Fitting an Antibody to a Charged Helical Surface

How does a protein grip a surface where charged side chains sit right beside greasy ones? It has to cover the hydrocarbon without stranding a charge away from water. That is the problem posed by our target, a DNA-binding transcriptional regulator from Enterobacteriaceae, possibly just one domain of it.

The target sequence: MKHELSSMKAFVILAESSSFNNAAKLLNITQPALTRRIKKMEEDLHIQLFERTTRKVTLTKAGKRLLPEARELIKKIR

The starting antibody Fv: VH: EVQLVQSGAEVKKPGESLRISCKGSGYTFTSYLFEWVRQMPGKGLEWMGDIFLGNSNITYSPSFQGHVTISADKSISTAYLQWSSLKASDTAMYYCARTWTEDFSLEQYWGQGTLVTVSS VL: DIVMTQTPLSLPVTPGEPASISCKSSQSVSDNGQTFFFLTWYLQKPGQSPQLLIYWASDRASGVPDRFSGSGSGTDFTLKISRVEAEDVGVYYCQNILNDPWTFGQGTKLEIK

Predicted starting complex, target first:
């Protein structure tokens, strides 16, 4: 529960800031730790959430569909 | 209780070197971001840059890149701001701060400031 | 760099009256509908360090009275004080925390008339 919510928060902050560096700063973790957290979430869901081929933070189609649901979950817990 | 304690006021001459410090206490510092902010006399706040103690990653504002050096010693939970050659225009109050998310809130603490005076 | 522009720069207010401070960014800081708004507000009282007032554009920091409120999205953000008290005197700053550099606005000096 807490780990899934922590990964969901990381996903939303990263998607909304569009910056790995800034998201990592706000989450108080390293960029490699953020990358691992996102990758684990992608593995657990069996989907890719961010494009691998760009330096810019870009959501996949699946990532764009998940984002509204992730936002709703976080707003309900808040 | 979280505290940020900065080193004392400094009076220097142009061309001298200086290192000021910001020491955190009150909890474990393995993953914290330390930020530096300048306030020139009678002026507003300017973000200078930060250092992440977890991996010593440093980010500079373009306005300060190459003018100051940010560093840290995580064994004593201390961040540093350093000049190799001070100028009169470096006269200012320097604050350290930390910012992070705690669950869904933003937490922040500020040091008391270090006044640096550079005059002939 | 994102430029943060505050208006007014000087704000004389009669005690008990409302006050409003505008902060405009040179590019969008956070779109409407986002969960995290990367805009913060600070108060620096005379002779003191800055203190956090509002985070995520609208959430009050711990210990901040409910007469302070923040709102806005995109490029336009507002800090409001419903009834100014003598203790509210100081300089108010907005700050972008969307990306580096985390730029501040110029400040708004609130004074009692």
């Amino acid at each position: 529960m807490k780990h899934e919510l922590s990964s969901m928060k990381a996903f939303v902050i990263l998607a909304e800031s569009s910056s790995f560096n800034n998201a990592a700063k706000l989450l108080n973790i390293t960029q490699p730790a953020l990358t691992r957290r996102i990758k684990k979430m992608e593995e657990d869901l069996h989907i890719q959430l961010f494009e691998r081929t760009t330096r810019k933070v870009t959501l996949t189609k699946a990532g764009k569909r998940l984002l509204p649901e992730a936002r709703e979950l976080i707003k309900k817990i808040r | 209780e979280v505290q940020l304690v900065q080193s004392g006021a400094e009076v220097k001459k142009p061309g001298e070197s200086l290192r000021i410090s910001c020491k955190g206490s009150g909890y474990t510092f393995t993953s914290y971001l330390f930020e530096w902010v300048r306030q020139m006399p009678g002026k507003g706040l300017e973000w200078m840059g930060d250092i992440f103690l977890g991996n010593s990653n440093i980010t500079y504002s373009p306005s300060f890149q190459g003018h100051v050096t940010i560093s840290a010693d995580k064994s004593i939970s201390t961040a540093y701001l350093q000049w190799s050659s001070l100028k009169a225009s470096d006269t200012a109050m320097y604050y350290c701060a930390r910012t992070w998310t705690e669950d869904f809130s933003l937490e922040q603490y500020w040091g008391q400031g270090t006044l640096v005076t550079v005059s002939s | 760099d994102i430029v943060m522009t505050q208006t007014p720069l000087s704000l004389p207010v009669t005690p008990g009256e409302p006050a409003s401070i505008s902060c405009k960014s040179s590019q969008s800081v956070s779109d409407n509908g986002q969960t995290f708004f990367f805009l913060t507000w600070y108060l620096q009282k005379p002779g003191q360090s800055p203190q956090l007032l509002i985070y995520w554009a609208s959430d009050r920091a711990s210990g901040v009275p409910d007469r302070f409120s923040g709102s806005g999205s995109g490029t336009d953000f507002t800090l409001k004080i419903s009834r100014v008290e003598a203790e509210d005197v100081g300089v108010y700053y907005c700050q972008n925390i969307l990306n580096d550099p985390w730029t501040f606005g110029q400040g708004t000096k609130l004074e009692i008339k």

All structures and outcomes here are computed, with no binding measurements behind them. Numbering runs sequentially along each chain, without an antibody numbering scheme. Antibody residues are marked heavy or light, and unmarked ones belong to the target. The starting design is our first lead.

Is the heavy T59Q/W100Y variant predicted to be a worse binder than the current lead? Yes, it is worse. In the lead, heavy Thr59 grazes Asn21 and heavy Trp100 rests against Asn28. The variant finds no reliable pose, so we cannot blame either swap individually.

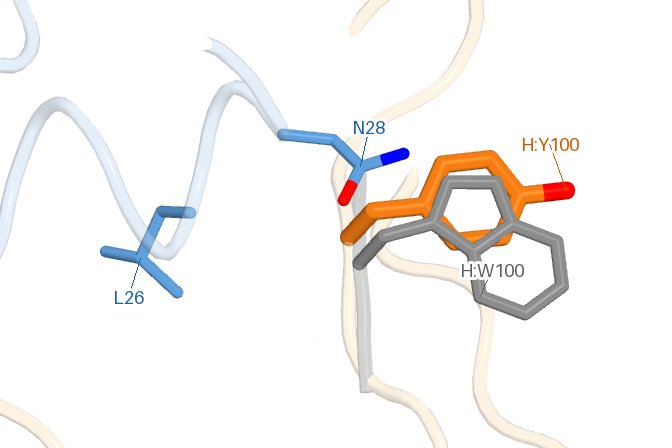
Heavy W100Y near target Leu26 and Asn28, with the old side chain gray, the new one orange and target residues blue. These views use one predicted model apiece and draw its polar contacts as dashes; only those that persist from model to model count as bonds in the text.

Where does light G33D land relative to the current lead? Far below it in predicted binding. Light Gly33, in CDR-L1, only brushes Arg71. An aspartate might pair with that arginine, but no convincing complex emerges. Perhaps this loop, as it stands, needs glycine's flexibility.

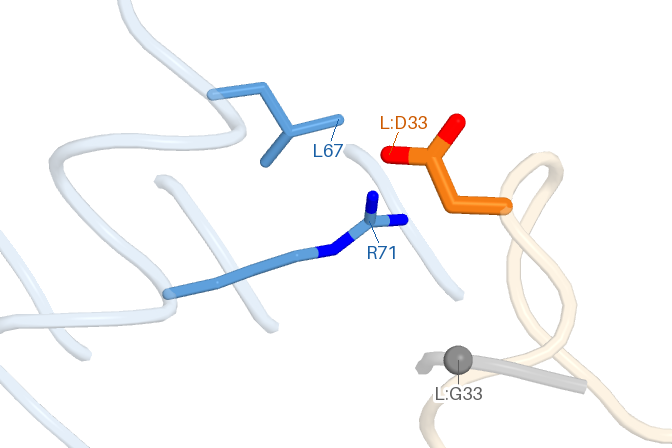
Light G33D laid onto the earlier design's pose, near target Leu67 and Arg71.

Should we expect heavy S31E with light I97L to bind more tightly or more loosely? Much more loosely, by prediction. Heavy Ser31 makes a backbone hydrogen bond with Asn28, and light Ile97 makes one with Asn22. Side-chain changes could disturb such bonds indirectly, but without a trustworthy pose the cause stays open.

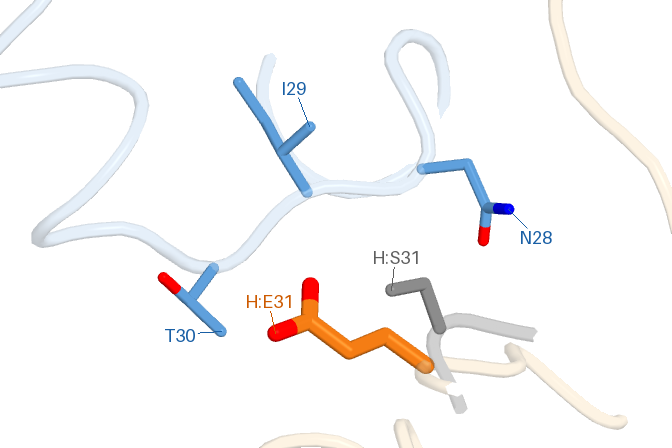
Heavy S31E beside target Asn28, Ile29 and Thr30.

Does light Q34F/T35V make a worse binder in the model? No, a better one, and it becomes the current lead. Light Gln34 lay against Glu16, and the phenylalanine adds contact with Arg71. Light Val35 keeps the threonine's backbone hydrogen bond to Glu16, adds one to Arg78, and nestles against Val12, Arg71 and Lys75. Light Gly33 also gains a backbone bond to Arg71. Arginine and lysine have hydrocarbon stems, which plausibly welcome nonpolar neighbors, though the credit belongs to the pair of swaps.

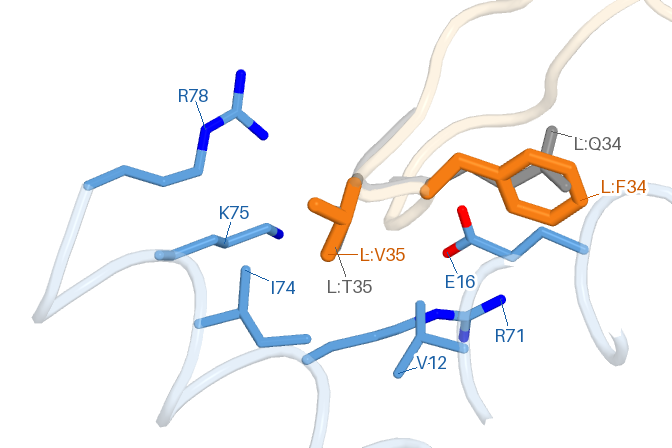
Light Q34F/T35V among target Val12, Glu16, Arg71, Ile74, Lys75 and Arg78.

Where does light G33D land on this background? Above the current lead in predicted binding, so we carry it forward. The glycine made backbone hydrogen bonds with Arg71 and Lys75. The aspartate keeps the Arg71 bond and adds a salt bridge to it, while light Phe34 slips off that arginine. The same swap did badly before, which suggests that its new neighbors set the loop where the charge can be used.

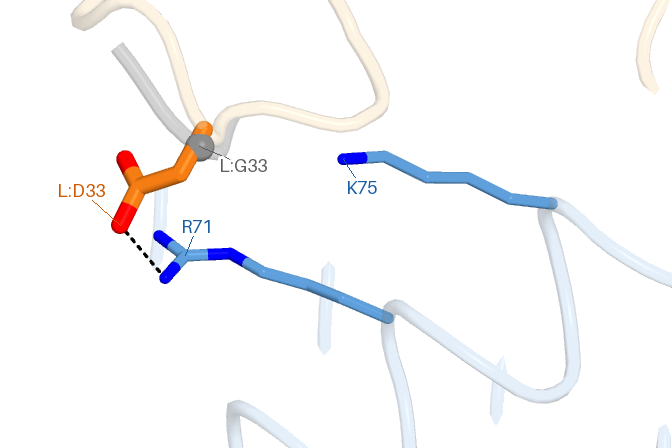
Light G33D facing target Arg71 and Lys75.

Is heavy N55D predicted to tighten or loosen binding? Neither; it does about as well, and the lead stays. Asparagine and aspartate are similar in shape, and both lean on Thr30 from CDR-H2. The added charge finds no partner.

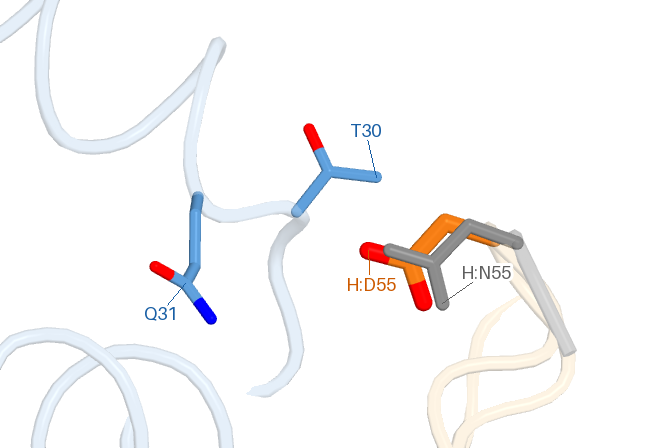
Heavy N55D next to target Thr30 and Gln31.

Is heavy W100Y, by itself, expected to bind worse than the current lead? No, better, and it takes over the lead. The tyrosine, in CDR-H3, lies against Asn28 as the tryptophan did. Around it, heavy Thr101 trades a backbone hydrogen bond with Leu26 for one with Asn28, heavy Thr59 bonds to Asn21, and light Phe34 returns to Arg71. The smaller ring may let the interface settle. Its earlier poor showing came with another swap and a different light chain, and either could have mattered.

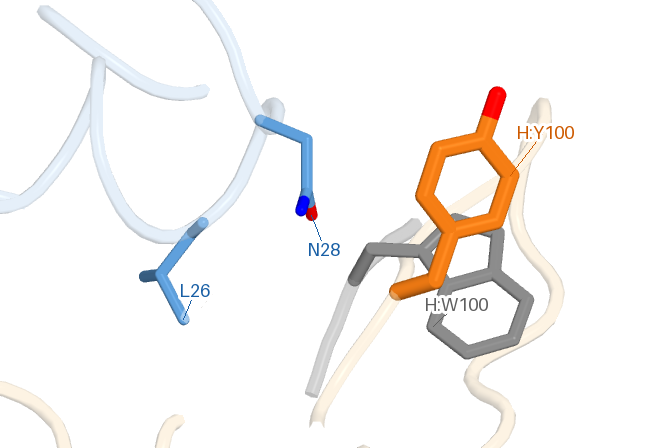
Heavy W100Y by target Leu26 and Asn28.

Where does the model place heavy D103E? Below the current lead, which we keep. Heavy Asp103 holds Lys9 through a backbone hydrogen bond and a salt bridge, and glutamate retains only the former. Light Val35 gains packing on Arg78, but heavy Thr59 loses Asn21 and light Phe34 loses Arg71. The charge is unchanged, so the extra methylene probably misplaces the carboxylate.

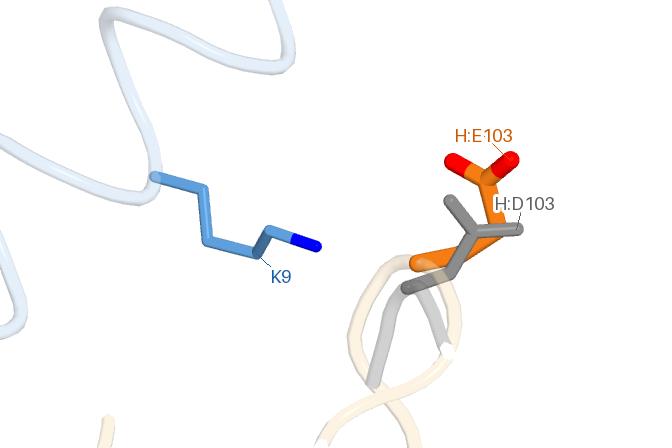
Heavy D103E opposite target Lys9.

Will light F34N/W102T bind more tightly or more loosely? Far more loosely, the prediction says. Light Phe34 covers Glu16 and Arg71, while light Trp102, in CDR-L3, hydrogen-bonds to Asn22 and presses against it, Lys25 and Leu26. With both rings gone there is no dependable pose. Small polar groups probably cannot fill that space, but we cannot divide the loss between them.

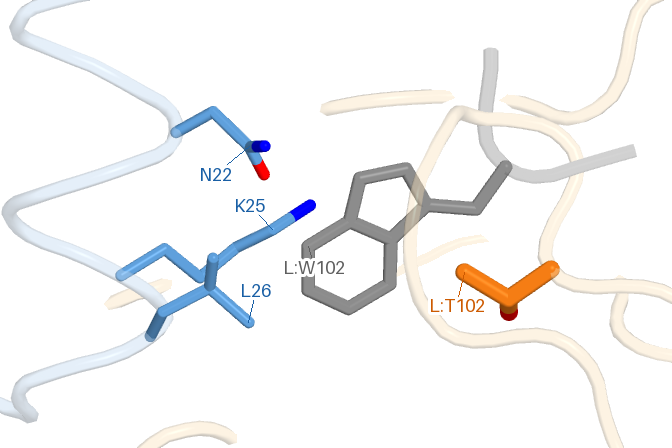
Light W102T near target Asn22, Lys25 and Leu26.

Is heavy N55D a worse binder now that heavy Tyr100 is present? No, predicted binding is again about the same, and we keep asparagine. Either residue simply touches Thr30, apparently indifferent to charge.

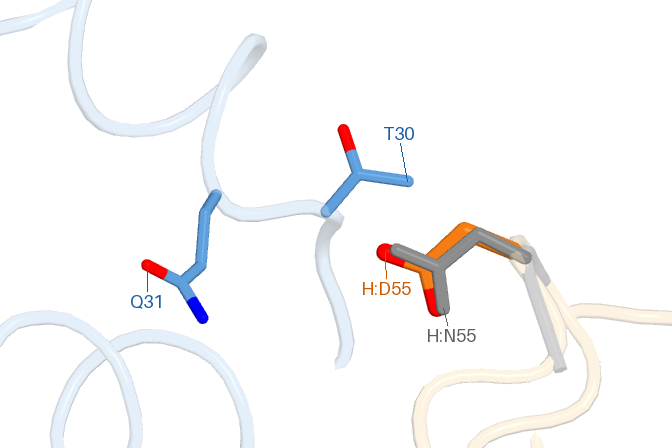
Heavy N55D alongside target Thr30 and Gln31.

Where does light D33G/F34D land? Far below the current lead in computed binding. The acid moves one place along the loop. Light Gly33 keeps only a backbone hydrogen bond to Lys75, and light Asp34 takes over the salt bridge to Arg71, but sits close to the equally negative Glu16. Despite some new packing elsewhere, heavy Thr99 and Tyr100 lose Asn28, and heavy Asp103 loses its backbone bond to Lys9. Repulsion and the missing ring may both contribute.

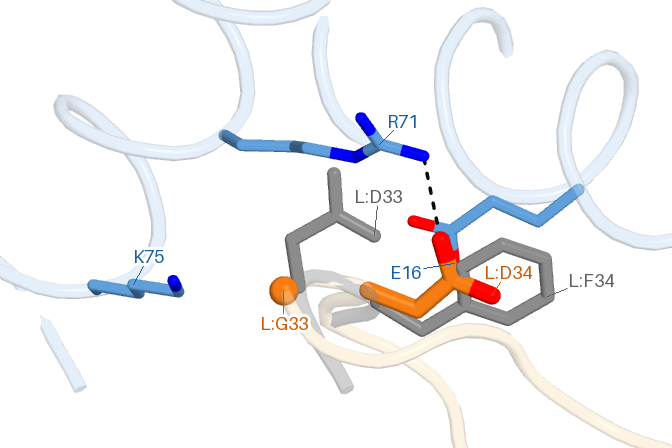
Light D33G/F34D with target Glu16, Arg71 and Lys75.

Does light V35D tighten or loosen the predicted grip? It loosens it greatly, leaving no credible pose. Light Val35 is tucked among Val12, Arg71, Ile74 and Lys75. The positive neighbors look inviting, but a carboxylate here would probably have to shed water to sit against hydrocarbon.

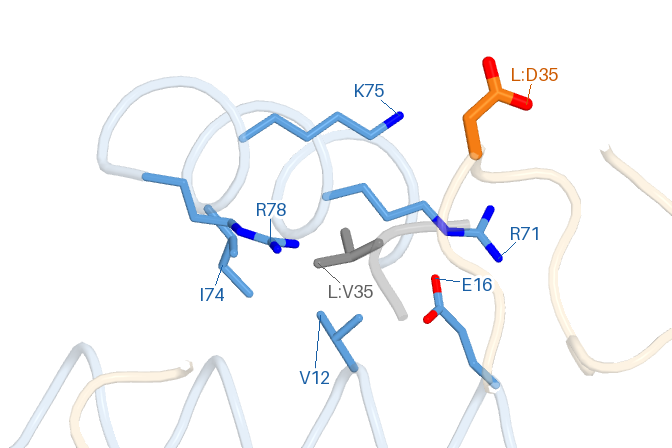
Light V35D laid onto the earlier design's pose, among target Val12, Glu16, Arg71, Ile74, Lys75 and Arg78.

Is heavy D50W with light F34N modelled as a worse binder? Yes, far worse, with no settled pose. Heavy Asp50 forms a salt bridge with Lys25, which a bulky, neutral tryptophan cannot replace. Light Phe34 again gives up the ring that covered Glu16 and Arg71. Either loss could explain the result.

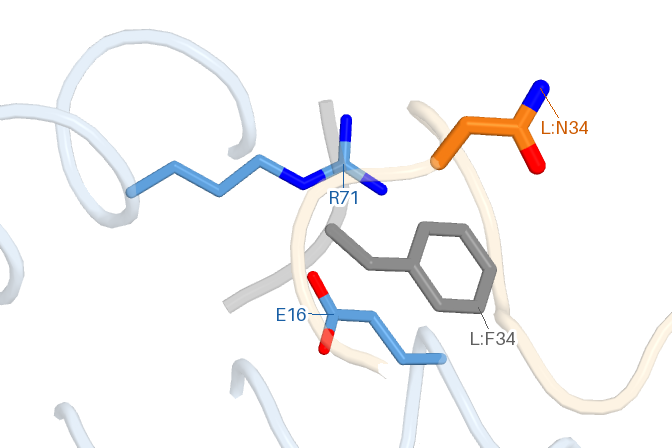
Light F34N laid onto the earlier design's pose, near target Glu16 and Arg71.

Where does heavy Y100W with light V35T land? Far below the current lead in the prediction, without a reliable complex. Both swaps restore starting residues, returning the larger ring beside Asn28 and a hydroxyl to the patch around Val12 and Ile74. The starting design accommodated both, so residues acquired since, perhaps light Asp33, may depend on these positions.

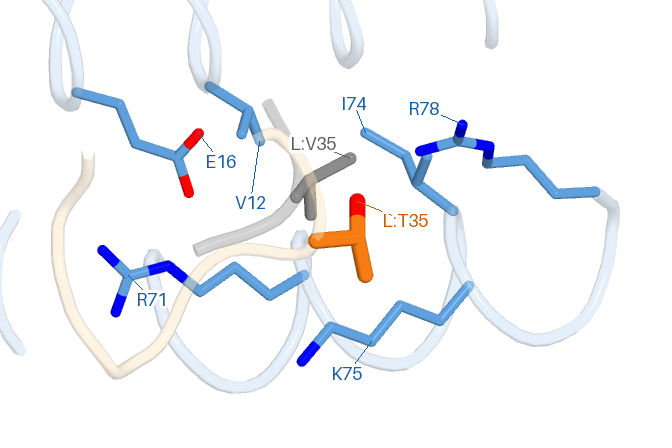
Light V35T laid onto the earlier design's pose, among target Val12, Glu16, Arg71, Ile74, Lys75 and Arg78.

Should light D33W bind more tightly or more loosely? Much more loosely, as computed. Light Asp33 makes a salt bridge with Arg71 and backbone hydrogen bonds with Arg71 and Lys75. Tryptophan yields no convincing pose. Since glycine was workable here in earlier leads, bulk may matter as well as the lost charge.

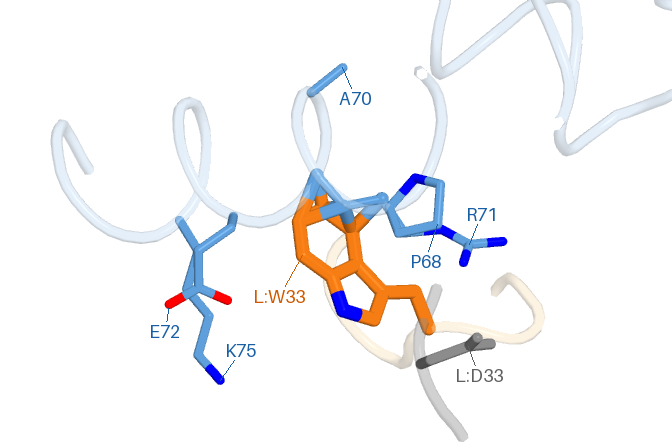
Light D33W near target Pro68, Ala70, Arg71, Glu72 and Lys75.

The best design overall carries heavy W100Y and light G33D/Q34F/T35V. It is predicted to bind far better than the start, with moderate confidence in its modelled interface.

Its sequence: VH: EVQLVQSGAEVKKPGESLRISCKGSGYTFTSYLFEWVRQMPGKGLEWMGDIFLGNSNITYSPSFQGHVTISADKSISTAYLQWSSLKASDTAMYYCARTYTEDFSLEQYWGQGTLVTVSS VL: DIVMTQTPLSLPVTPGEPASISCKSSQSVSDNDFVFFFLTWYLQKPGQSPQLLIYWASDRASGVPDRFSGSGSGTDFTLKISRVEAEDVGVYYCQNILNDPWTFGQGTKLEIK

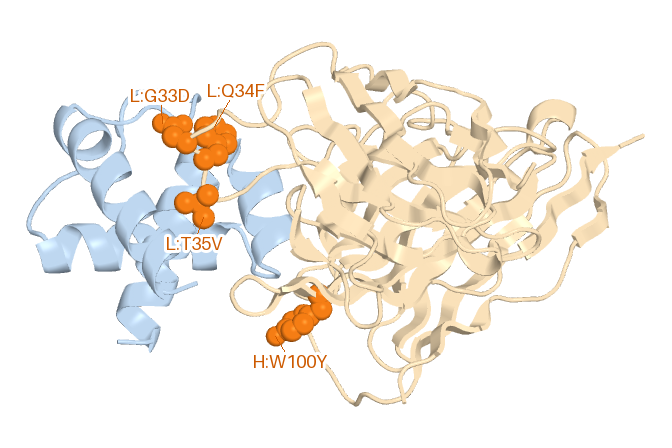
The whole final complex, with the target pale blue, the binder pale orange and side chains that differ from the start as orange spheres.

So what does this target want? The predictions favor nonpolar cover beside well-placed short acids. In CDR-L1, that means an aromatic ring at light 34 over Glu16 and Arg71, valine at light 35 against Val12 and Ile74, and, with those in place, aspartate at light 33 for Arg71. On the heavy chain, they favor tyrosine at 100 against Asn28 and aspartate at 103 for Lys9, while 55 accepts asparagine or aspartate.

The modelled interface also rests on residues never swapped alone. Heavy Asp50 and light Asp100 pair with Lys25, and light Asp59 with Arg78. The rings of heavy Phe52 and Phe104 and light Phe36, Phe38 and Trp102 supply broad packing.

The predictions argue against an acid at light 35 or beside Glu16, a bulky ring at light 33, a longer acid at heavy 103, and trading contact rings for small polar groups. They also favor judging each swap in its surroundings, since the same aspartate can hurt in one loop and help once its neighbors change.